Q: What surface does the binder cover on its target, a TPM domain-containing protein from Sphingobacterium? Here are the sequences.

Target: MDIFSTEEQDRIVHAISVAEAKTSGEIRLVIDKKLKASSAMEAAVAYFEKLEMHKTGLNNGVLIYMAMDDHEFAMIGDRGLDTKLEANFWDETRELMISFFRRDDIVQGLIEGIHHIGDQLQRYFPRGVDDVNELPNDIYFGNLHERPVKKGHE

Starting binder: MSKLKKNFWAAVKLEAGEPTEKDRELAEKAYKLFERYRKDEGLSTREAAKKAVEELKKREEEEKDEKKKEAVKRMREFAQHFHRSVPVNWDKDD

This is the structural model for those sequences.
Amino acid sequence: MDIFSTEEQDRIVHAISVAEAKTSGEIRLVIDKKLKASSAMEAAVAYFEKLEMHKTGLNNGVLIYMAMDDHEFAMIGDRGLDTKLEANFWDETRELMISFFRRDDIVQGLIEGIHHIGDQLQRYFPRGVDDVNELPNDIYFGNLHERPVKKGHE
Amino acid sequence: MSKLKKNFWAAVKLEAGEPTEKDRELAEKAYKLFERYRKDEGLSTREAAKKAVEELKKREEEEKDEKKKEAVKRMREFAQHFHRSVPVNWDKDD
């Protein structure tokens, strides 16, 4: 949990909550301190499977994975996104996020990326008003995913 | 196996789940097309992946044989997943 301060985590979680309120798609952020796979892409695929993100009804989940010490990240979009998102969306999202990461503005880069993804998911997978009332998505910290570290002690 | 090829096969697994032997054959063809762009045109991984997707889309649209068209479509699906998920190290130019 030392990767982000409480205030920084709250900002990121708020961005996820706002984006998910607009769409039936799911957005998950997974943070490792160090890579435990050969690449951020391999790690992201493993987490996508572990978190069962393929189980959205419209196959419209997005996972962002970041390895902080390795300065490497990857995005996974499910099959339902193949023909829906505009050309170059993934390139544009990556370019937007790295413009912040290179300035060491990690939190804002994540927030801007999440907003960008949320806006696009809203266009093709808008959320119905009657299915609102989900809890905010927490950041998934890979080294702590089996422990309830969000409660602040133990 | 190289790190780049491992990443491509991760995309294949994401797309296919449990790839069949036919899936593996088509994925290898898609990977070779990507590698040709990367090596012969000196393109970055992301640019080469994008070019492979564009080429496979063109072949898919032009193919009249439904069996061959389905095979090209499958190759495109693997390449498209790979392009979407290419990892970025933000300390390096891609």
């Amino acid at each position: 949990m030392d990767i982000f301060s409480t205030e920084e985590q709250d900002r990121i979680v708020h961005a996820i909550s706002v984006a998910e309120a607009k769409t039936s798609g799911e957005i998950r952020l997974v943070i490792d301190k160090k890579l435990k796979a050969s690449s951020a892409m391999e790690a992201a695929v493993a987490y996508f499977e572990k978190l069962e993100m393929h189980k959205t009804g419209l196959n419209n989940g997005v996972l962002i994975y970041m390895a902080m010490d390795d300065h490497e990240f990857a995005m996974i979009g499910d099959r339902g996104l193949d023909t829906k998102l505009e050309a170059n969306f993934w390139d544009e999202t990556r370019e937007l996020m790295i413009s912040f990461f290179r300035r060491d503005d990690i939190v804002q880069g994540l927030i801007e990326g999440i907003h960008h993804i949320g806006d696009q998911l809203q266009r093709y997978f808008p959320r119905g008003v009657d299915d609102v009332n989900e809890l905010p998505n927490d950041i998934y910290f890979g080294n702590l995913h089996e422990r309830p570290v969000k409660k602040g002690h133990e | 196996m190289s790190k780049l090829k491992k990443n491509f096969w991760a995309a294949v697994k994401l797309e296919a789940g449990e790839p069949t032997e036919k899936d593996r054959e088509l994925a290898e063809k898609a990977y070779k097309l990507f590698e040709r762009y990367r090596k012969d045109e000196g393109l970055s991984t992301r640019e080469a992946a994008k070019k492979a997707v564009e080429e496979l889309k063109k072949r898919e649209e032009e193919e009249k044989d439904e069996k061959k068209k389905e095979a090209v479509k499958r190759m495109r699906e693997f390449a498209q997943h790979f392009h979407r998920s290419v990892p970025v190290n933000w300390d390096k130019d891609d």

A: It covers an exposed strand edge, around target residues H71 to G77, and the flanking helices, which carry M41 and F48 on one side and R94 and I98 on the other. All structures and outcomes here are computed predictions, with no assay behind them.

Q: Each trial alters the parent sequence, the best binder so far. True or false: W90H is predicted to bind less tightly than the starting binder.

A: True, far less tightly. Binder W90, in the loop after the binder's strand, nestles among target M66, H71, F73, I98, F101 and I106. With histidine, the complex cannot be modelled reliably. The smaller, more polar ring probably leaves this hydrophobic pocket underfilled.

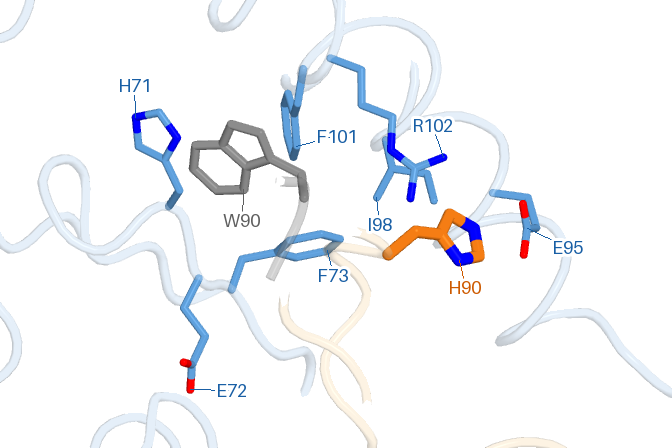
W90H, overlaid on the parent's pose near target H71, F73, I98 and F101, with the old side chain gray, the new one orange and target residues blue. Each close-up shows one of several predicted models, with close polar atoms joined by dashes; some don't hold up in repeat predictions, and the text doesn't count them.

Q: Is predicted binding enhanced by P87F together with D93E?

A: Yes, and the pair becomes the parent sequence. On the binder's strand, proline touches target M41 and E72, while phenylalanine rests on M41 alone. In the following loop, E93 gives up aspartate's salt bridge to target R102. An aromatic ring against methionine is a plausible benefit, but neither substitution is tested alone.

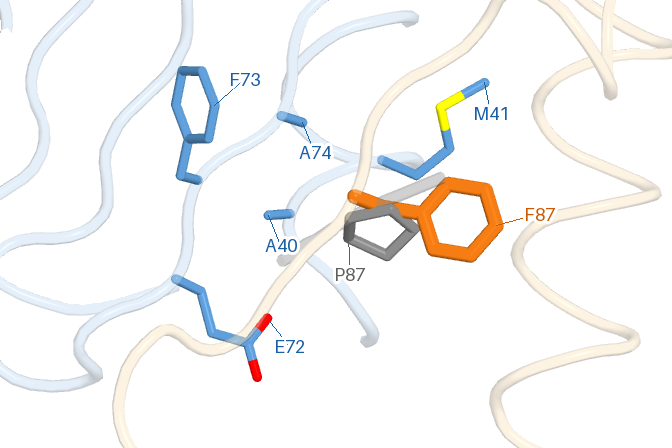
P87F beside target M41, E72 and F73.

Q: Would R84D with S85F be a gain or a loss?

A: A large predicted loss. Binder R84, in the fourth helix, forms a salt bridge with target D82, and aspartate puts a like charge there instead. In the adjoining loop, phenylalanine extends serine's contact with target M41 to I76, G77 and W90. Repulsion, crowding or both could be responsible.

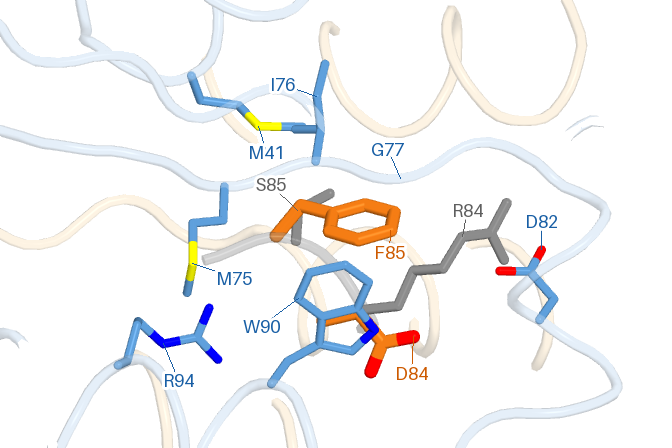
R84D and S85F near target M41, I76, G77, D82 and W90.

Q: Does F87Y with D91G make this a better binder?

A: No, a worse one by prediction. Tyrosine leaves target M41 for A40 and a hydrogen bond to E72. Glycine removes the hydrogen bond from binder loop residue D91 to target H71, and neighbouring binder N89 and W90 each lose a hydrogen bond too. Either substitution could carry the cost.

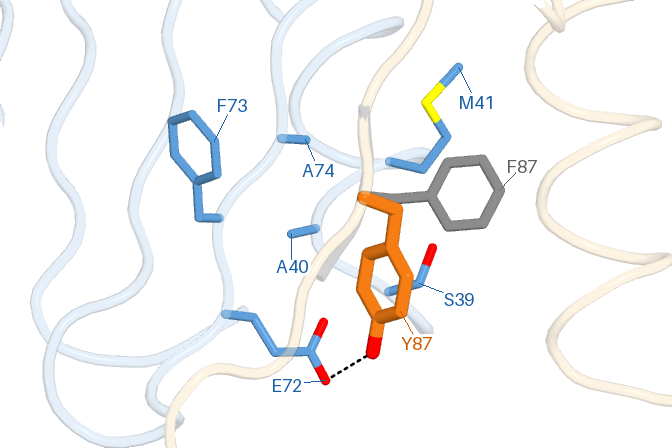
F87Y near target A40, M41 and E72.

Q: Assuming R46S were built, would it beat the parent sequence?

A: Probably not; it is predicted to fall short. Binder R46, in the third helix, makes a salt bridge with target D91. Serine still hydrogen-bonds to that aspartate, which suggests that arginine's charge or reach matters.

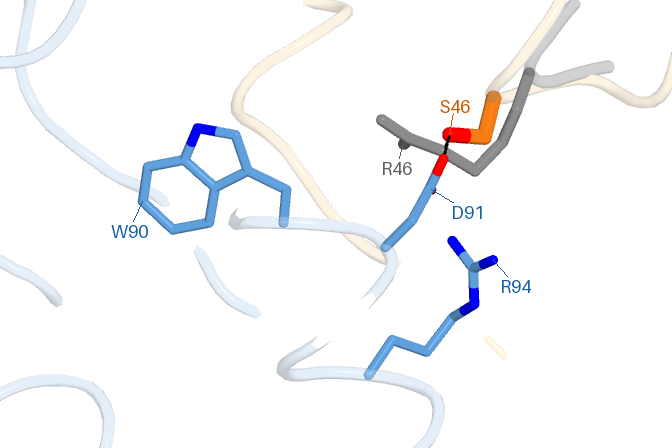
R46S near target W90, D91 and R94.

Q: What is the expected outcome of W90Q?

A: Much diminished binding, with no dependable placement of the binder. Glutamine can form hydrogen bonds, but it lacks the broad ring that tryptophan presents to target M66, F73, I98 and F101, a likely reason for the loss.

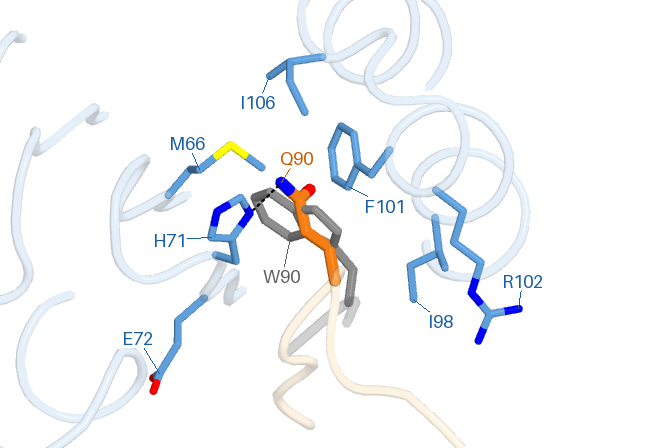
W90Q near target M66, H71, I98, F101 and I106.

Q: True or false: V86L is predicted to bind less tightly than the parent sequence.

A: True, by a wide margin. Binder V86 pairs its strand backbone with target M75 and fits among F73, M75, W90 and R94. Leucine loses the pairing and only grazes R94. Valine's short, branched side chain favors strands, and the longer leucine may not fit.

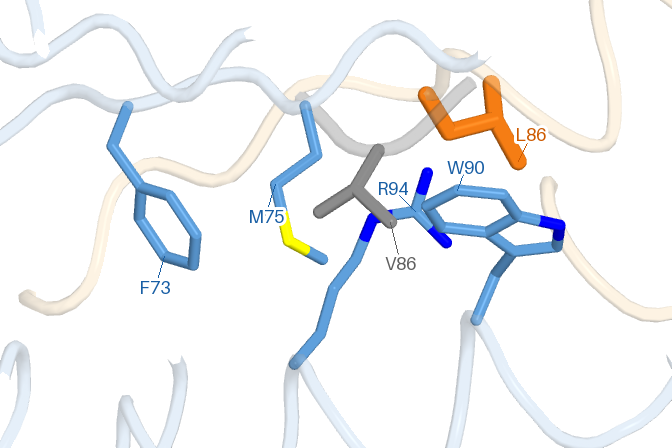
V86L among target F73, M75, W90 and R94.

Q: Is predicted binding enhanced by W90F?

A: No, it is greatly diminished. Phenylalanine keeps the backbone pairing with target H71 and much of the pocket, but loses tryptophan's other hydrogen bond to H71 and its packing against E72, I98 and R102. Aromatic character alone seems insufficient without tryptophan's size and ring NH.

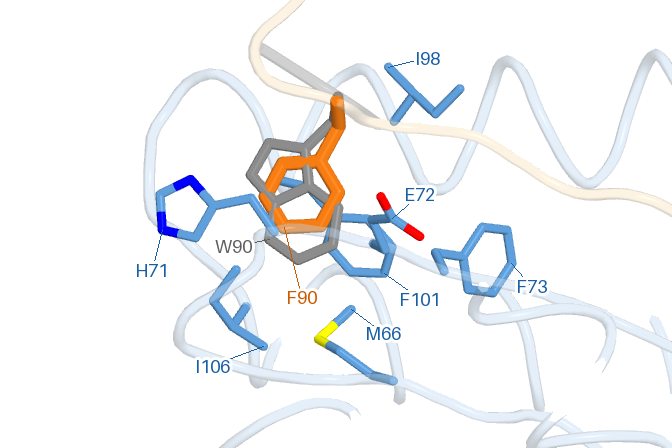
W90F among target M66, H71, F73, I98 and F101.

Q: Would K3F be a gain or a loss?

A: A large loss, in the predictions. Binder K3, in the first helix, lies against target S39 and forms a salt bridge with E72. Phenylalanine finds no lasting contact, so this polar spot appears to want a positive charge.

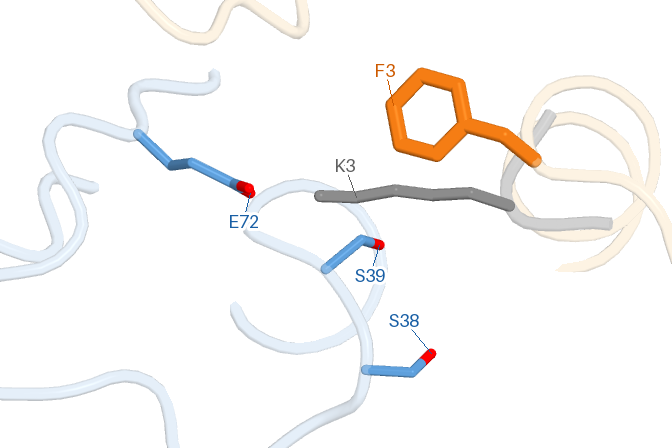
K3F near target S38, S39 and E72.

Q: Does D94Q make this a better binder?

A: Yes, it is predicted to, and it joins the parent sequence. Neither side chain at the binder's last position holds a steady contact with the target. A negative charge is removed and binder E15 now leans on target R79, but the contacts do not clearly explain the gain.

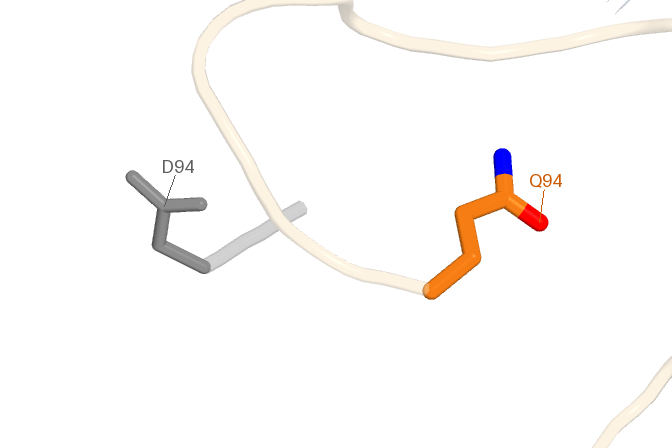
D94Q, with the old binder overlaid on the new pose and no target residue near enough to draw.

Q: Assuming E93M were built, would it beat the parent sequence?

A: Probably not; weaker binding is predicted. Both side chains only brush target R102 from the binder's final loop. Glutamate may offer a longer-range attraction to that arginine, though the direct contacts leave the loss unexplained.

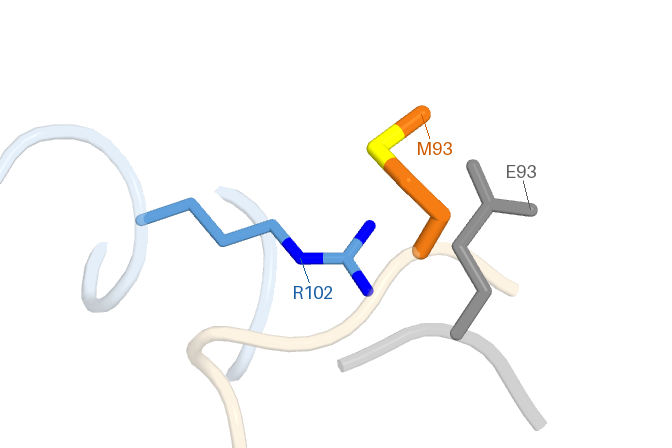
E93M near target R102.

Q: What is the expected outcome of L14W?

A: Probably much diminished binding. Binder L14, in the first helix, sits against target F48 and I76. Tryptophan also reaches V45, G77 and D78, but binder K13 loses its salt bridge to target E49, and binder K3 loses touch with target S39. The bulky ring may displace its own helix.

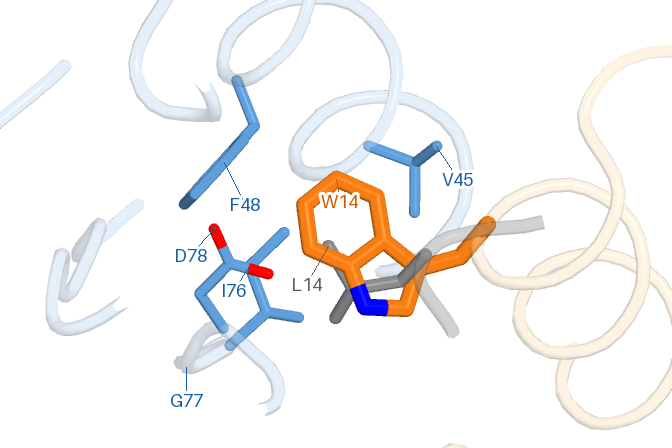
L14W among target V45, F48, I76, G77 and D78.

Q: True or false: F87Q is predicted to bind less tightly than the parent sequence.

A: True, much less tightly. Glutamine stays beside target M41 and adds hydrogen bonds to E72 and the backbone of A40 and M41. These apparently cannot replace a nonpolar ring against methionine, perhaps because polar groups must shed water to form them.

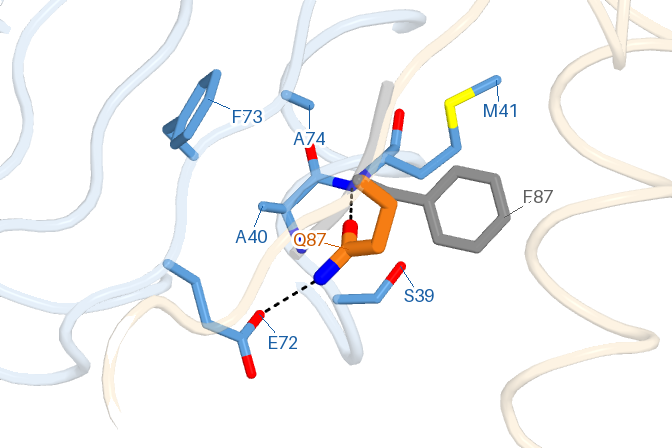
F87Q near target A40, M41 and E72.

Q: Is predicted binding enhanced by R46G with V88A?

A: No, it is diminished. Glycine removes the salt bridge to target D91. On the binder's strand, alanine keeps valine's backbone pairing with target F73 and its contact with I98, but no longer packs against F73. The earlier R46S result makes the missing arginine a suspect, while alanine's share is unknown.

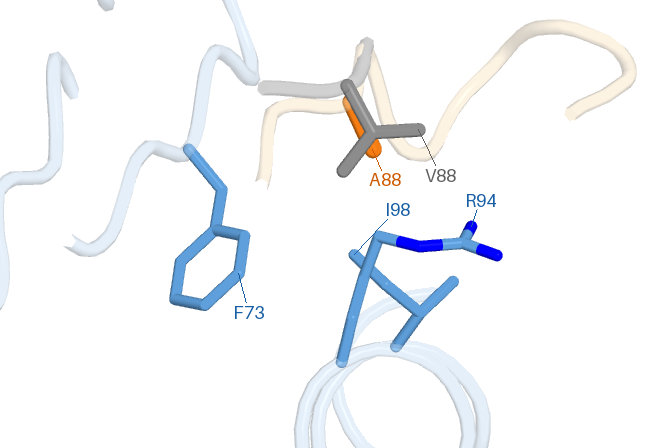
V88A near target F73, R94 and I98.

Q: Would R84Y with S85D be a gain or a loss?

A: A large computed loss. Tyrosine trades arginine's salt bridge with target D82 for a hydrogen bond and stays against target W90. Aspartate loses serine's contact with target M41, as does binder F87. A charge may be unwelcome beside that methionine, but the two effects cannot be separated.

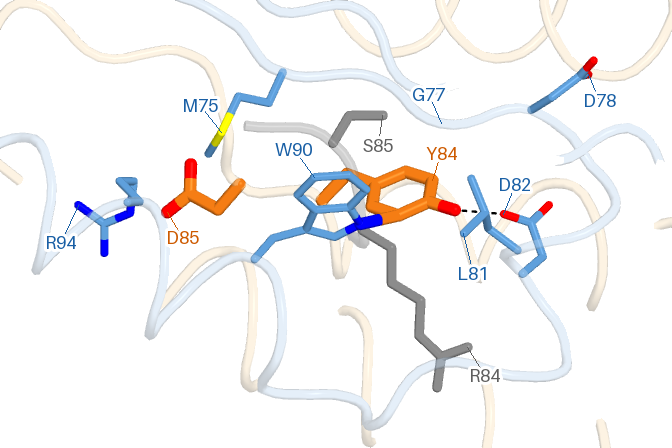
R84Y and S85D near target M75, G77, D82 and W90.

Q: Does R84H make this a better binder?

A: Yes, in the predictions, so it is kept. Histidine gives up the salt bridge and arginine's reach to target L85, E86 and A87, but hydrogen-bonds to D82 and rests against D82 and W90. Binder H81 also gains a hydrogen bond to target D82. A compact hydrogen-bonding ring seems to suit this site, at least with serine still at binder position 85.

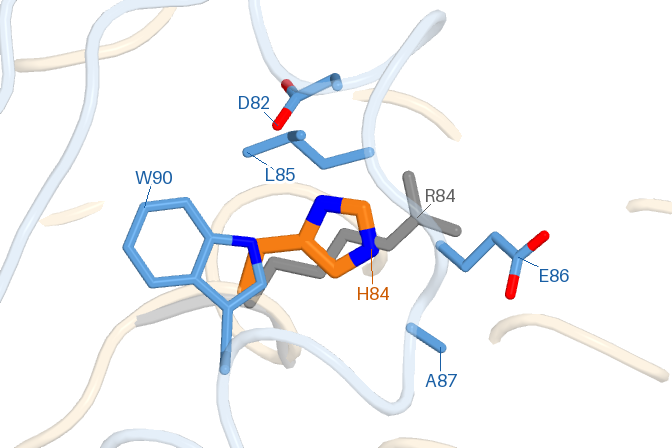
R84H near target D82, L85, A87 and W90.

Q: Which design is best overall?

A: The one carrying R84H, P87F, D93E and D94Q. It is predicted to bind far better than the starting binder, with a confidently modelled interface.

Final binder: MSKLKKNFWAAVKLEAGEPTEKDRELAEKAYKLFERYRKDEGLSTREAAKKAVEELKKREEEEKDEKKKEAVKRMREFAQHFHHSVFVNWDKEQ

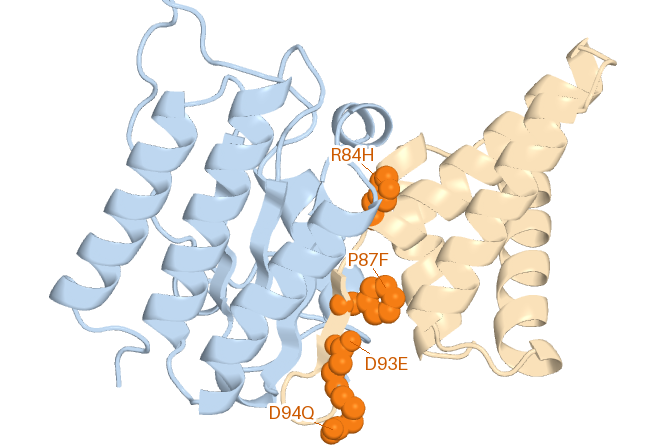
The final complex, with the target pale blue, the binder pale orange and side chains that differ from the start as orange spheres.

Q: What does this target want from a binder?

A: The predictions favor a binder strand that pairs with target F73 and M75 through V88 and a snug V86, followed by tryptophan at position 90 in the hydrophobic pocket. Around that core, they favor phenylalanine at binder position 87 against target M41, leucine at 14 against target F48 and I76, and histidine at 84 beside target D82. Positive charges at binder positions 3 and 46 suit target E72 and D91. At the binder's tail, glutamate is preferred to methionine at 93, and glutamine to aspartate at 94, for less certain reasons.

They disfavor smaller replacements for binder W90, extra bulk at 14 or 86, glutamine at 87, and loss of the salt bridges from 3 and 46. Keeping binder S85 and D91 looks prudent, although they are changed only in paired substitutions. Added contacts alone are a poor guide, since both L14W and F87Q make new ones and are predicted to bind much more weakly.